# Fitting a minibinder around a tryptophan on a BspA surface protein

A tryptophan sits in a loop near the start of our target sequence, which comes from a BspA family leucine-rich repeat surface protein of *Acinetobacter baumannii*. The starting design, a 71-residue minibinder, laid a helix across this residue and ran a strand along the neighbouring target backbone.

Target sequence: NKPINDWDIRNVLSFRGFMQGATSFNQDLSTWPAKFNVNSDIADVSAAPNWSTENYDQYLNALWLDVGTTRQNEWATGTSPRTIYALAKRSAASQAAVSGLIGAGWTIVDGGLV

Starting binder: SPPIPFKIDFGNAVKDNQAAYDFLGEWLARLQKAKTVEEFDAVVERMQKALKAFNRKHGADLVVKVERVPQ

This is the structural model for those sequences.
């Protein structure tokens, strides 16, 4: 019942399996990208199978802001695999973010455009 | 004191169970507050005990592994 968007995740270096079986998860995680350790494997953070398009869009946009602007140099020298695995579909609202992330070397596997 | 980085590996976590997320959030906060390796390891041990009780109470099969990353 509590939002998880205020969790302190700065020391977490892997979220492997975080969303396994999380078919009811649909929370806003757009506050997480600014807090990720730049060495972290974050691919599974976005893997909730029924995450809404709106929440996934907001996550991607927040991630691109951090990767492309706020902590650009940190991500460039970090050791994150820079991979997004998602089952959710995204919309046009995050297309610029996806393009920016791919241009910055990220691999994105997701449900595609709605 | 320096932060203690760690990995979390979920074997069968959060099967449509908001109580599981609440449990994880509480313990994640405790792990992040640990200032020494000894304190961190003690928190992990208490977390595993609490996890067994959580699973019994909720009929759940949450599996969580926490490993320190050597510095």
């Amino acid at each position: 019942n509590k939002p998880i968007n205020d969790w302190d995740i700065r020391n977490v270096l892997s979220f492997r399996g975080f969303m396994q079986g999380a078919t009811s998860f649909n929370q806003d995680l757009s506050t997480w990208p600014a807090k990720f350790n730049v060495n972290s494997d974050i691919a599974d953070v976005s893997a909730a199978p029924n995450w809404s398009t709106e929440n996934y869009d907001q996550y991607l946009n927040a991630l691109w802001l951090d990767v492309g602007t706020t902590r650009q140099n940190e991500w460039a020298t970090g050791t994150s695999p820079r991979t997004i695995y998602a089952l959710a579909k995204r919309s046009a609202a995050s297309q610029a973010a996806v393009s920016g992330l791919i241009g910055a070397g990220w691999t994105i596997v997701d449900g595609g455009l709605v | 004191s320096p932060p203690i980085p760690f990995k979390i590996d979920f074997g069968n976590a959060v099967k449509d169970n908001q109580a599981a997320y609440d449990f994880l959030g509480e313990w994640l906060a405790r792990l992040q507050k640990a200032k020494t390796v000894e304190e961190f390891d003690a928190v992990v041990e208490r977390m595993q005990k609490a996890l067994k009780a959580f699973n019994r109470k909720h009929g759940a099969d949450l599996v969580v592994k926490v490993e320190r990353v050597p510095q």

Every structure and binding outcome here was computed, with nothing measured at the bench. A script chose the edits and applied each set to the best design so far, called the baseline.

## Where the strand and helix meet the target

The first variant was I8A+Y21G. On the binder's strand, Ile8 made a backbone hydrogen bond with target Ser14, and on its helix, Tyr21 lay against target Ile4 and Phe25. The pair was predicted to weaken binding, and no reliable complex emerged. Both edits removed nonpolar bulk and glycine tends to loosen helices, so either could have been responsible.

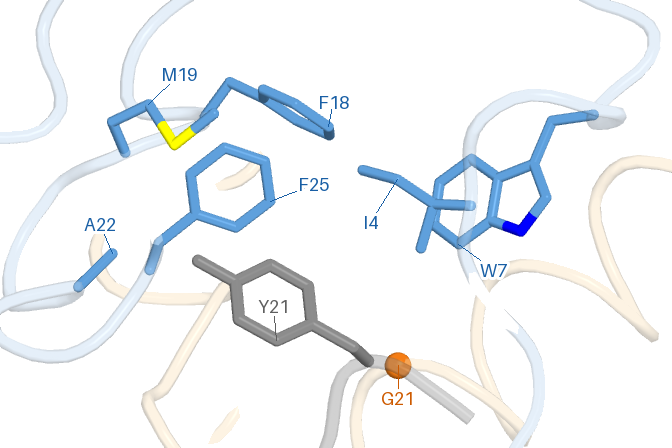
Y21G near target Ile4, Trp7 and Phe25, with the old side chain in gray, the new one in orange and target residues in blue. In every panel, a dashed line is a polar contact in that particular model; the text follows the consensus of the predictions, so the two can differ.

F10Y+G25W changed binder Phe10, which paired with the backbone of target Arg16 and touched Gly17 and Phe18, and binder Gly25, which grazed target Trp7. This variant scored below the baseline and could not be placed with confidence. Crowding by the new indole or an awkwardly positioned hydroxyl might explain it.

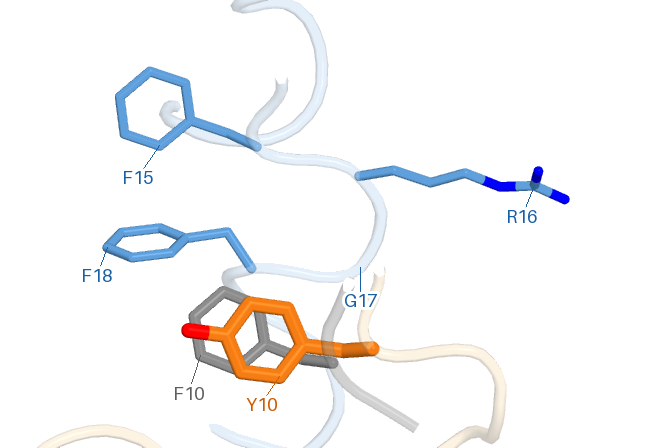
F10Y beside target Phe15, Arg16, Gly17 and Phe18.

Q18F+Y21F stayed on the helix. Binder Gln18 touched target Asn1 and hydrogen-bonded to the backbone of Lys2, while binder Tyr21 met target Ile4 and Phe25. Predicted binding was about the same. The binder's new Phe18 touched target Asn1 and Ser24, and its Phe21 reached target Trp7 and Phe18 as well as its old partners. Wider aromatic contact may have offset the lost hydrogen bond, but the edits were not kept.

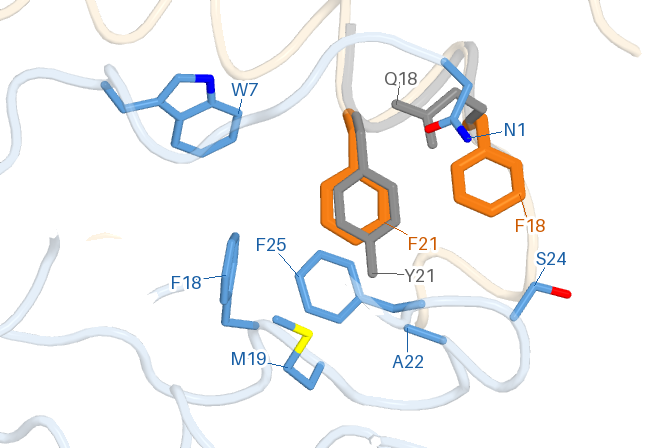
Q18F+Y21F among target Asn1, Trp7, Phe18, Ser24 and Phe25.

In I4Y+I8S+V69L, the binder residues replaced were Ile4, which brushed target Asn11, Ile8, which paired with target Ser14, and Val69, which rested on target Leu13. The combination was expected to hurt, and it left the binding mode uncertain. Serine favors strands less than isoleucine does, though the other edits may have contributed.

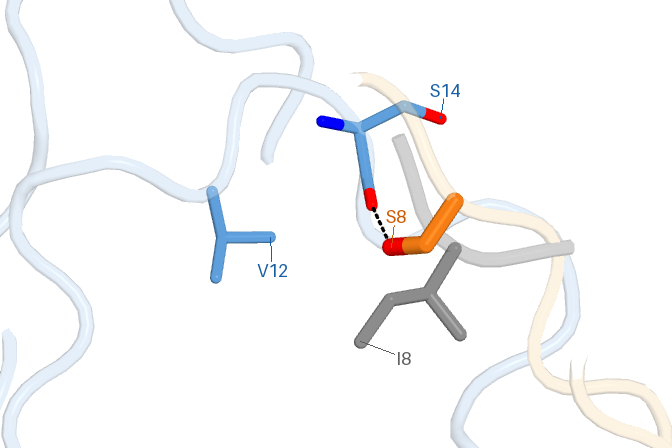
I8S next to target Val12 and Ser14.

Y21R+L28H exchanged the binder's Tyr21, over target Ile4 and Phe25, and its Leu28, against target Trp7. It scored far below the baseline, with no dependable placement. A charged arginine and a polar histidine were probably a poor match for this greasy patch.

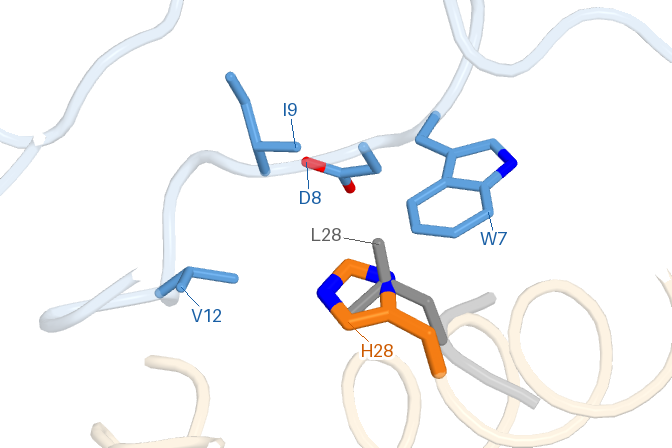
L28H with target Trp7, Asp8, Ile9 and Val12.

## The connecting loop and its neighbours

K15A trimmed a lysine in the binder loop between strand and helix, where it had only skimmed target Gly21. The variant scored level with the baseline and was set aside. Ala15 touched target Ala22 and binder Phe10 gained contact with target Phe15, while binder Gln32 lost its hydrogen bond to target Asn11. The lysine seems to have contributed little.

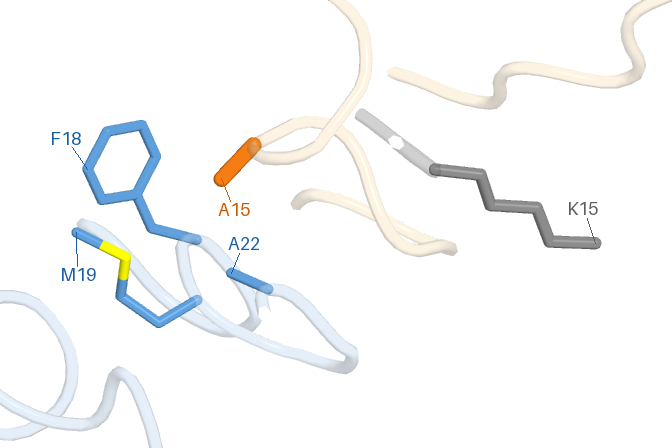
K15A near target Phe18, Met19 and Ala22, with the old binder laid onto the new pose.

Next came F10V+V69I, at the binder positions touching target Gly17 and Phe18 and target Leu13, respectively. The edits were predicted to destabilize the complex, and no trustworthy arrangement was found. A short, branched valine may have covered target Phe18 poorly, but its effect was not separated from that of V69I.

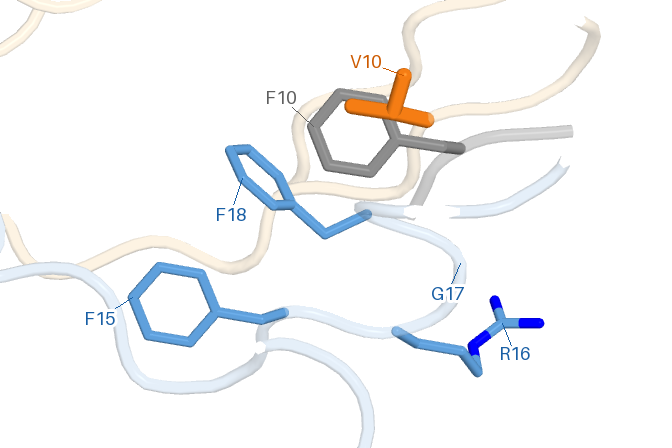
F10V alongside the target stretch from Phe15 to Phe18.

D9N+A13V+L28A spanned strand, loop and helix. Binder Asp9 formed a salt bridge with target Arg16, Ala13 lightly touched target Gln20 and Gly21, and Leu28 leaned on target Trp7. The result scored below the baseline and gave no clear interface. Lost charge, extra bulk in the loop and reduced cover for the tryptophan are all plausible causes.

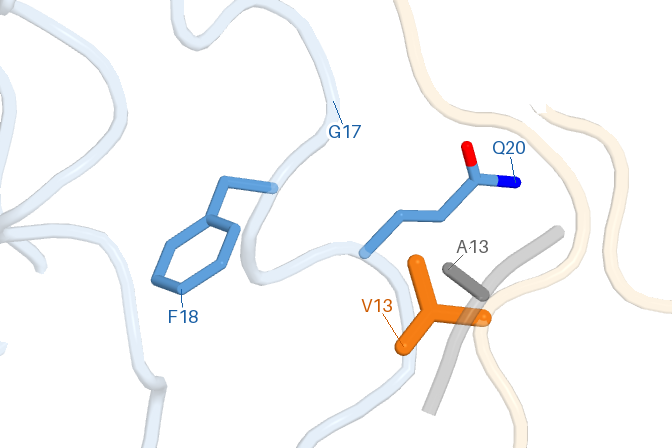
A13V close to target Gly17, Phe18 and Gln20.

G11V+L28T+Q32E altered binder Gly11, at the fringe of target Gln20, and again Leu28 on target Trp7. It also changed binder Gln32, which hydrogen-bonded to target Asn11 and the backbone of Asp8. Binding was predicted to weaken, and the binder's position became uncertain. Glutamate may have been repelled by target Asp8, or threonine may have offered the indole too little nonpolar surface.

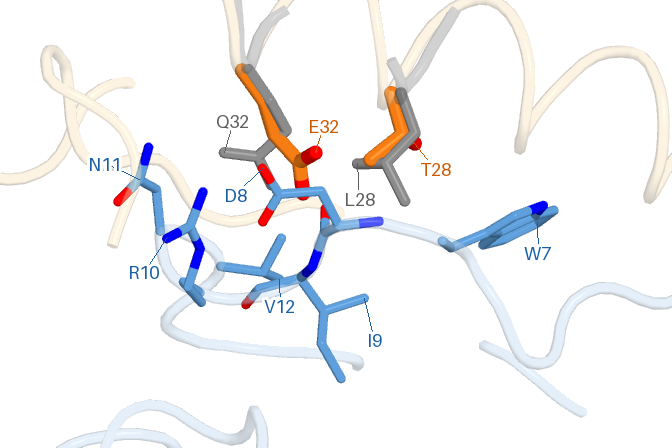
L28T+Q32E near target Trp7, Asp8 and Asn11, with the variant laid onto the earlier design's pose.

## The helix face and its polar rim

D22N neutralized a binder aspartate that had only glancing contact with target Lys2. It made no appreciable difference to predicted binding, so the starting design remained the baseline. Asn22 was just as peripheral, suggesting that attraction to the lysine counted for little.

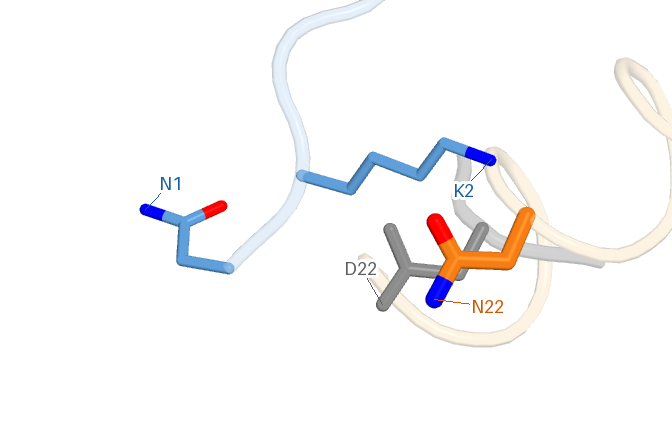
D22N beside target Asn1 and Lys2.

F6Q+F10H+L24Y replaced three hydrophobic binder residues. Phe6 paired with the backbone of target Asn11 and Leu13 while pressing against Asn11 and Val12, Phe10 covered target Gly17 and Phe18, and Leu24 met target Trp7. The set was predicted to destabilize the complex severely, and no credible docking remained. Adding polar groups on both strand and helix probably disrupted packing, although no single edit can be blamed.

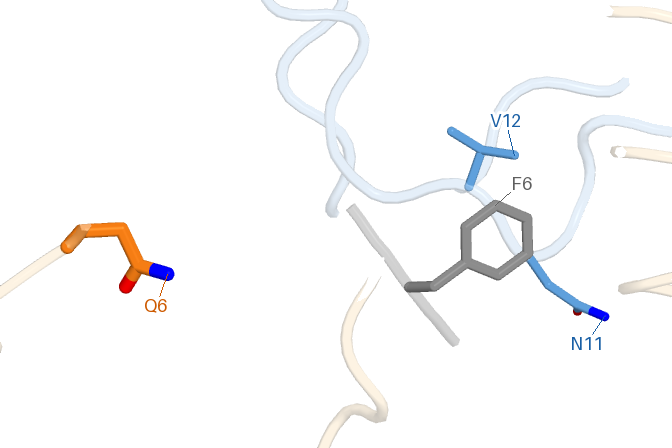
F6Q by target Asn11 and Val12, with the variant laid onto the earlier design's pose.

D22E+Q32N lengthened the binder's acid near target Lys2 and shortened the amide that hydrogen-bonded to target Asp8 and Asn11. This pair was predicted to strengthen binding and became the new baseline. Asn32 kept the hydrogen bonds but no longer packed against Asn11, Glu22 still only grazed Lys2, and binder Ile8 gained contact with target Val12. The shorter amide may have let the binder settle more snugly, though neither edit was tested alone.

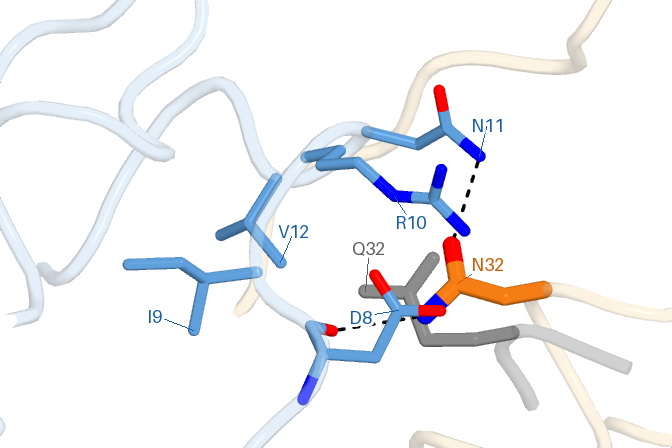
Q32N facing the target loop from Asp8 to Val12.

## The strand and the aromatic patch

P5L+F10P+Y21F was built on that baseline. Binder Pro5 touched target Leu13, Phe10 paired with target Arg16 and contacted Phe15, Gly17 and Phe18, and binder Tyr21 lay on target Ile4, Trp7 and Phe25. The variant scored about even and was not carried forward.

Leu5 added contact with target Asn11, and Phe21 traded target Phe25 for Gln27 and gained a backbone hydrogen bond to Trp7. Pro10 still touched target Phe18, but proline has no amide hydrogen, and both it and binder Ile8 lost their pairing with target Arg16. Gains and losses may have cancelled.

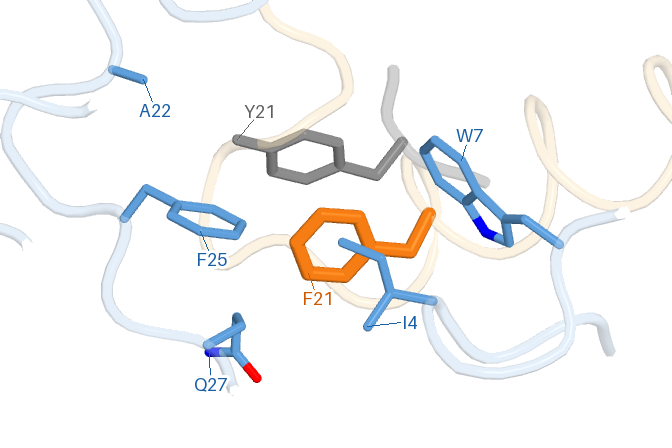
Y21F among target Ile4, Trp7, Phe25 and Gln27.

I8Q+Q71F changed binder Ile8, now resting on target Val12 and paired with Ser14 and Arg16, along with the binder's terminal Gln71, which had no lasting target contact. It was expected to hurt badly, and the complex could not be modelled reliably. The likelier cause is I8Q, which put a polar amide beside a valine at the heart of the interface.

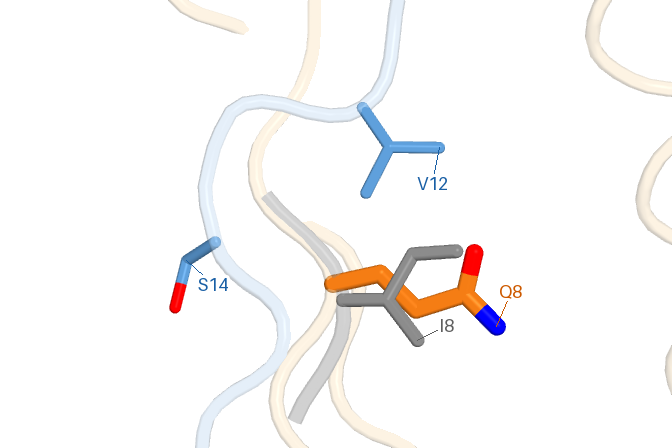
I8Q opposite target Val12 and Ser14.

F10M+Y21F+Q71E revisited binder Phe10, along target Phe15 to Phe18, and Tyr21, over target Ile4, Trp7 and Phe25, plus the free terminus. Predicted stability was essentially unchanged, and the baseline stayed. Met10 preserved the pairing with target Arg16 and the contact with Phe18, Phe21 met target Trp7, Phe18, Met19 and Phe25, and Glu71 found no steady partner. Binder Asp16 lost hydrogen bonds to the target backbone at Ser24 and Phe25. In this company, flexible methionine apparently could stand in for a ring.

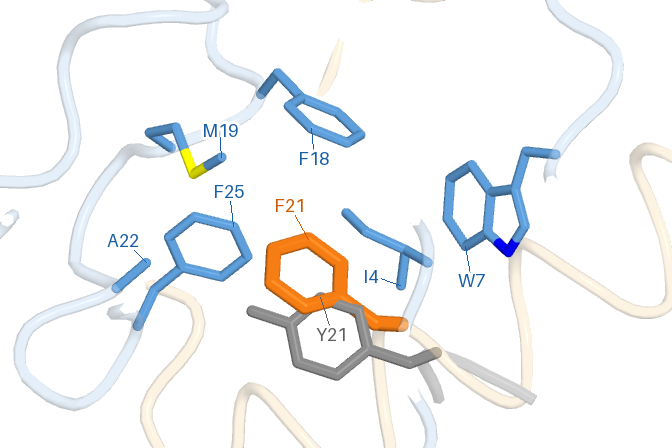
Y21F surrounded by target Trp7, Phe18, Met19 and Phe25.

The single edit L24D replaced one of the binder leucines lying against target Trp7. It was predicted to weaken binding sharply. Asp24 still touched the indole, but binder Tyr21 no longer did, and binder Asp16 lost its hydrogen bond to the backbone of target Phe25. Contact alone did not suffice, probably because a carboxylate pays heavily for giving up water beside a nonpolar ring.

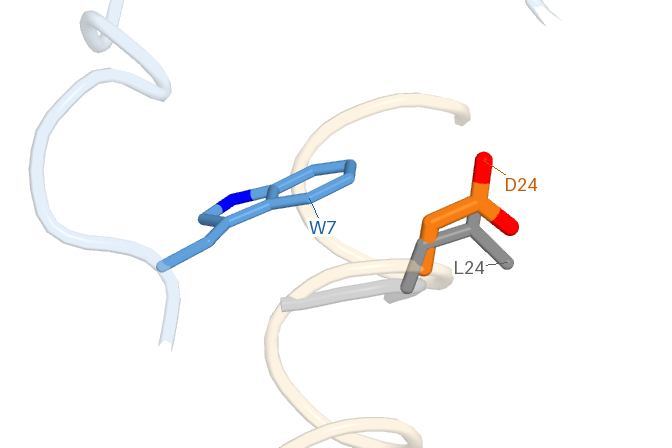
L24D against target Trp7.

## The binder's N-terminal stretch

S1Q+D9E+Y21F combined edits at binder Ser1, which made no consistent contact, Asp9, which lay against target Arg16, and Tyr21 on the target's aromatic patch. It scored above the baseline, and all three edits were carried forward. Gln1 remained free and Glu9 stayed against Arg16. Phe21 kept target Ile4, Trp7 and Phe25 and added a backbone hydrogen bond to Trp7. The contacts do not clearly explain the gain, since Y21F had also appeared in variants that changed little.

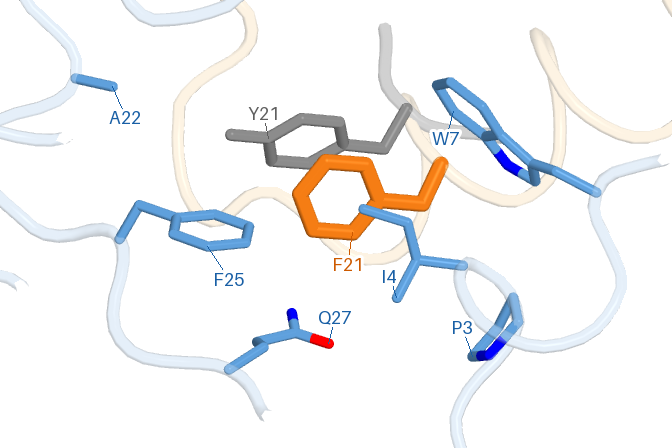
Y21F with target Ile4, Trp7, Ala22 and Phe25.

P5L then changed only the binder proline just ahead of the strand, which rested on target Leu13. It was predicted to stabilize the complex greatly and became the baseline. Leu5 contacted both Asn11 and Leu13 of the target, so its longer reach and freer backbone may have improved the fit where the strand begins. The same edit had brought no net gain in P5L+F10P+Y21F, perhaps because F10P offset it or because the baseline differed.

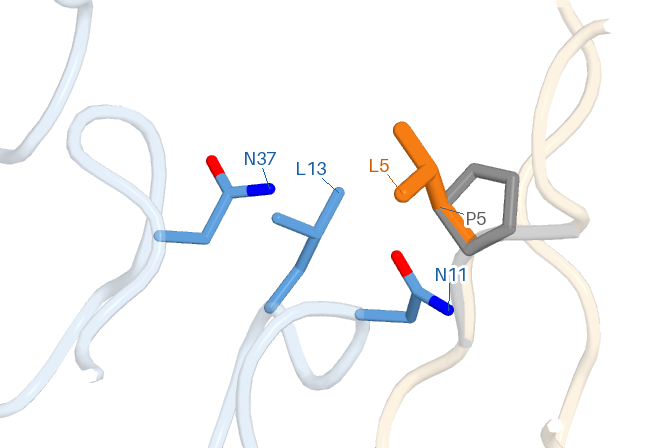
P5L near target Asn11, Leu13 and Asn37.

## The interface as a whole

The best design carried S1Q+P5L+D9E+Y21F+D22E+Q32N. It scored far above the starting design, and its interface was predicted with confidence.

Final binder: QPPILFKIEFGNAVKDNQAAFEFLGEWLARLNKAKTVEEFDAVVERMQKALKAFNRKHGADLVVKVERVPQ

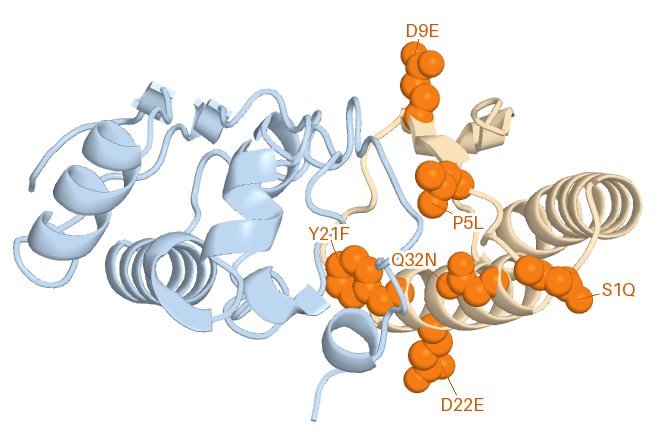
The whole final complex, with the target in pale blue, the binder in pale orange and the side chains that differ from the start as orange spheres.

The predictions favor a binder strand, positions 6 to 10, that pairs with the target backbone from Asn11 to Arg16 and carries nonpolar side chains at alternate positions. In the best design these were Phe6 and Ile8 against target Val12, and Phe10 against target Gly17 and Phe18. Position 10 had some latitude: methionine and proline appeared in variants that held level, whereas tyrosine, valine and histidine appeared in ones that fell, always alongside other edits. Just before the strand, leucine at position 5 gave the only predicted gain traceable to a single edit.

On the helix, the predictions favor hydrophobic cover for target Trp7 and its neighbours, with an aromatic ring at binder position 21 and leucines at 24 and 28. Polar groups fit at the rim, with a neutral amide at position 32 reaching target Asp8 and Asn11 and an acid at position 9 beside target Arg16. The clearest thing to avoid is a negative charge at position 24, against the tryptophan. Small or polar replacements for the binder's Ile8, Leu28 or ring at 21 are also expected to hurt, although that evidence comes from combined edits.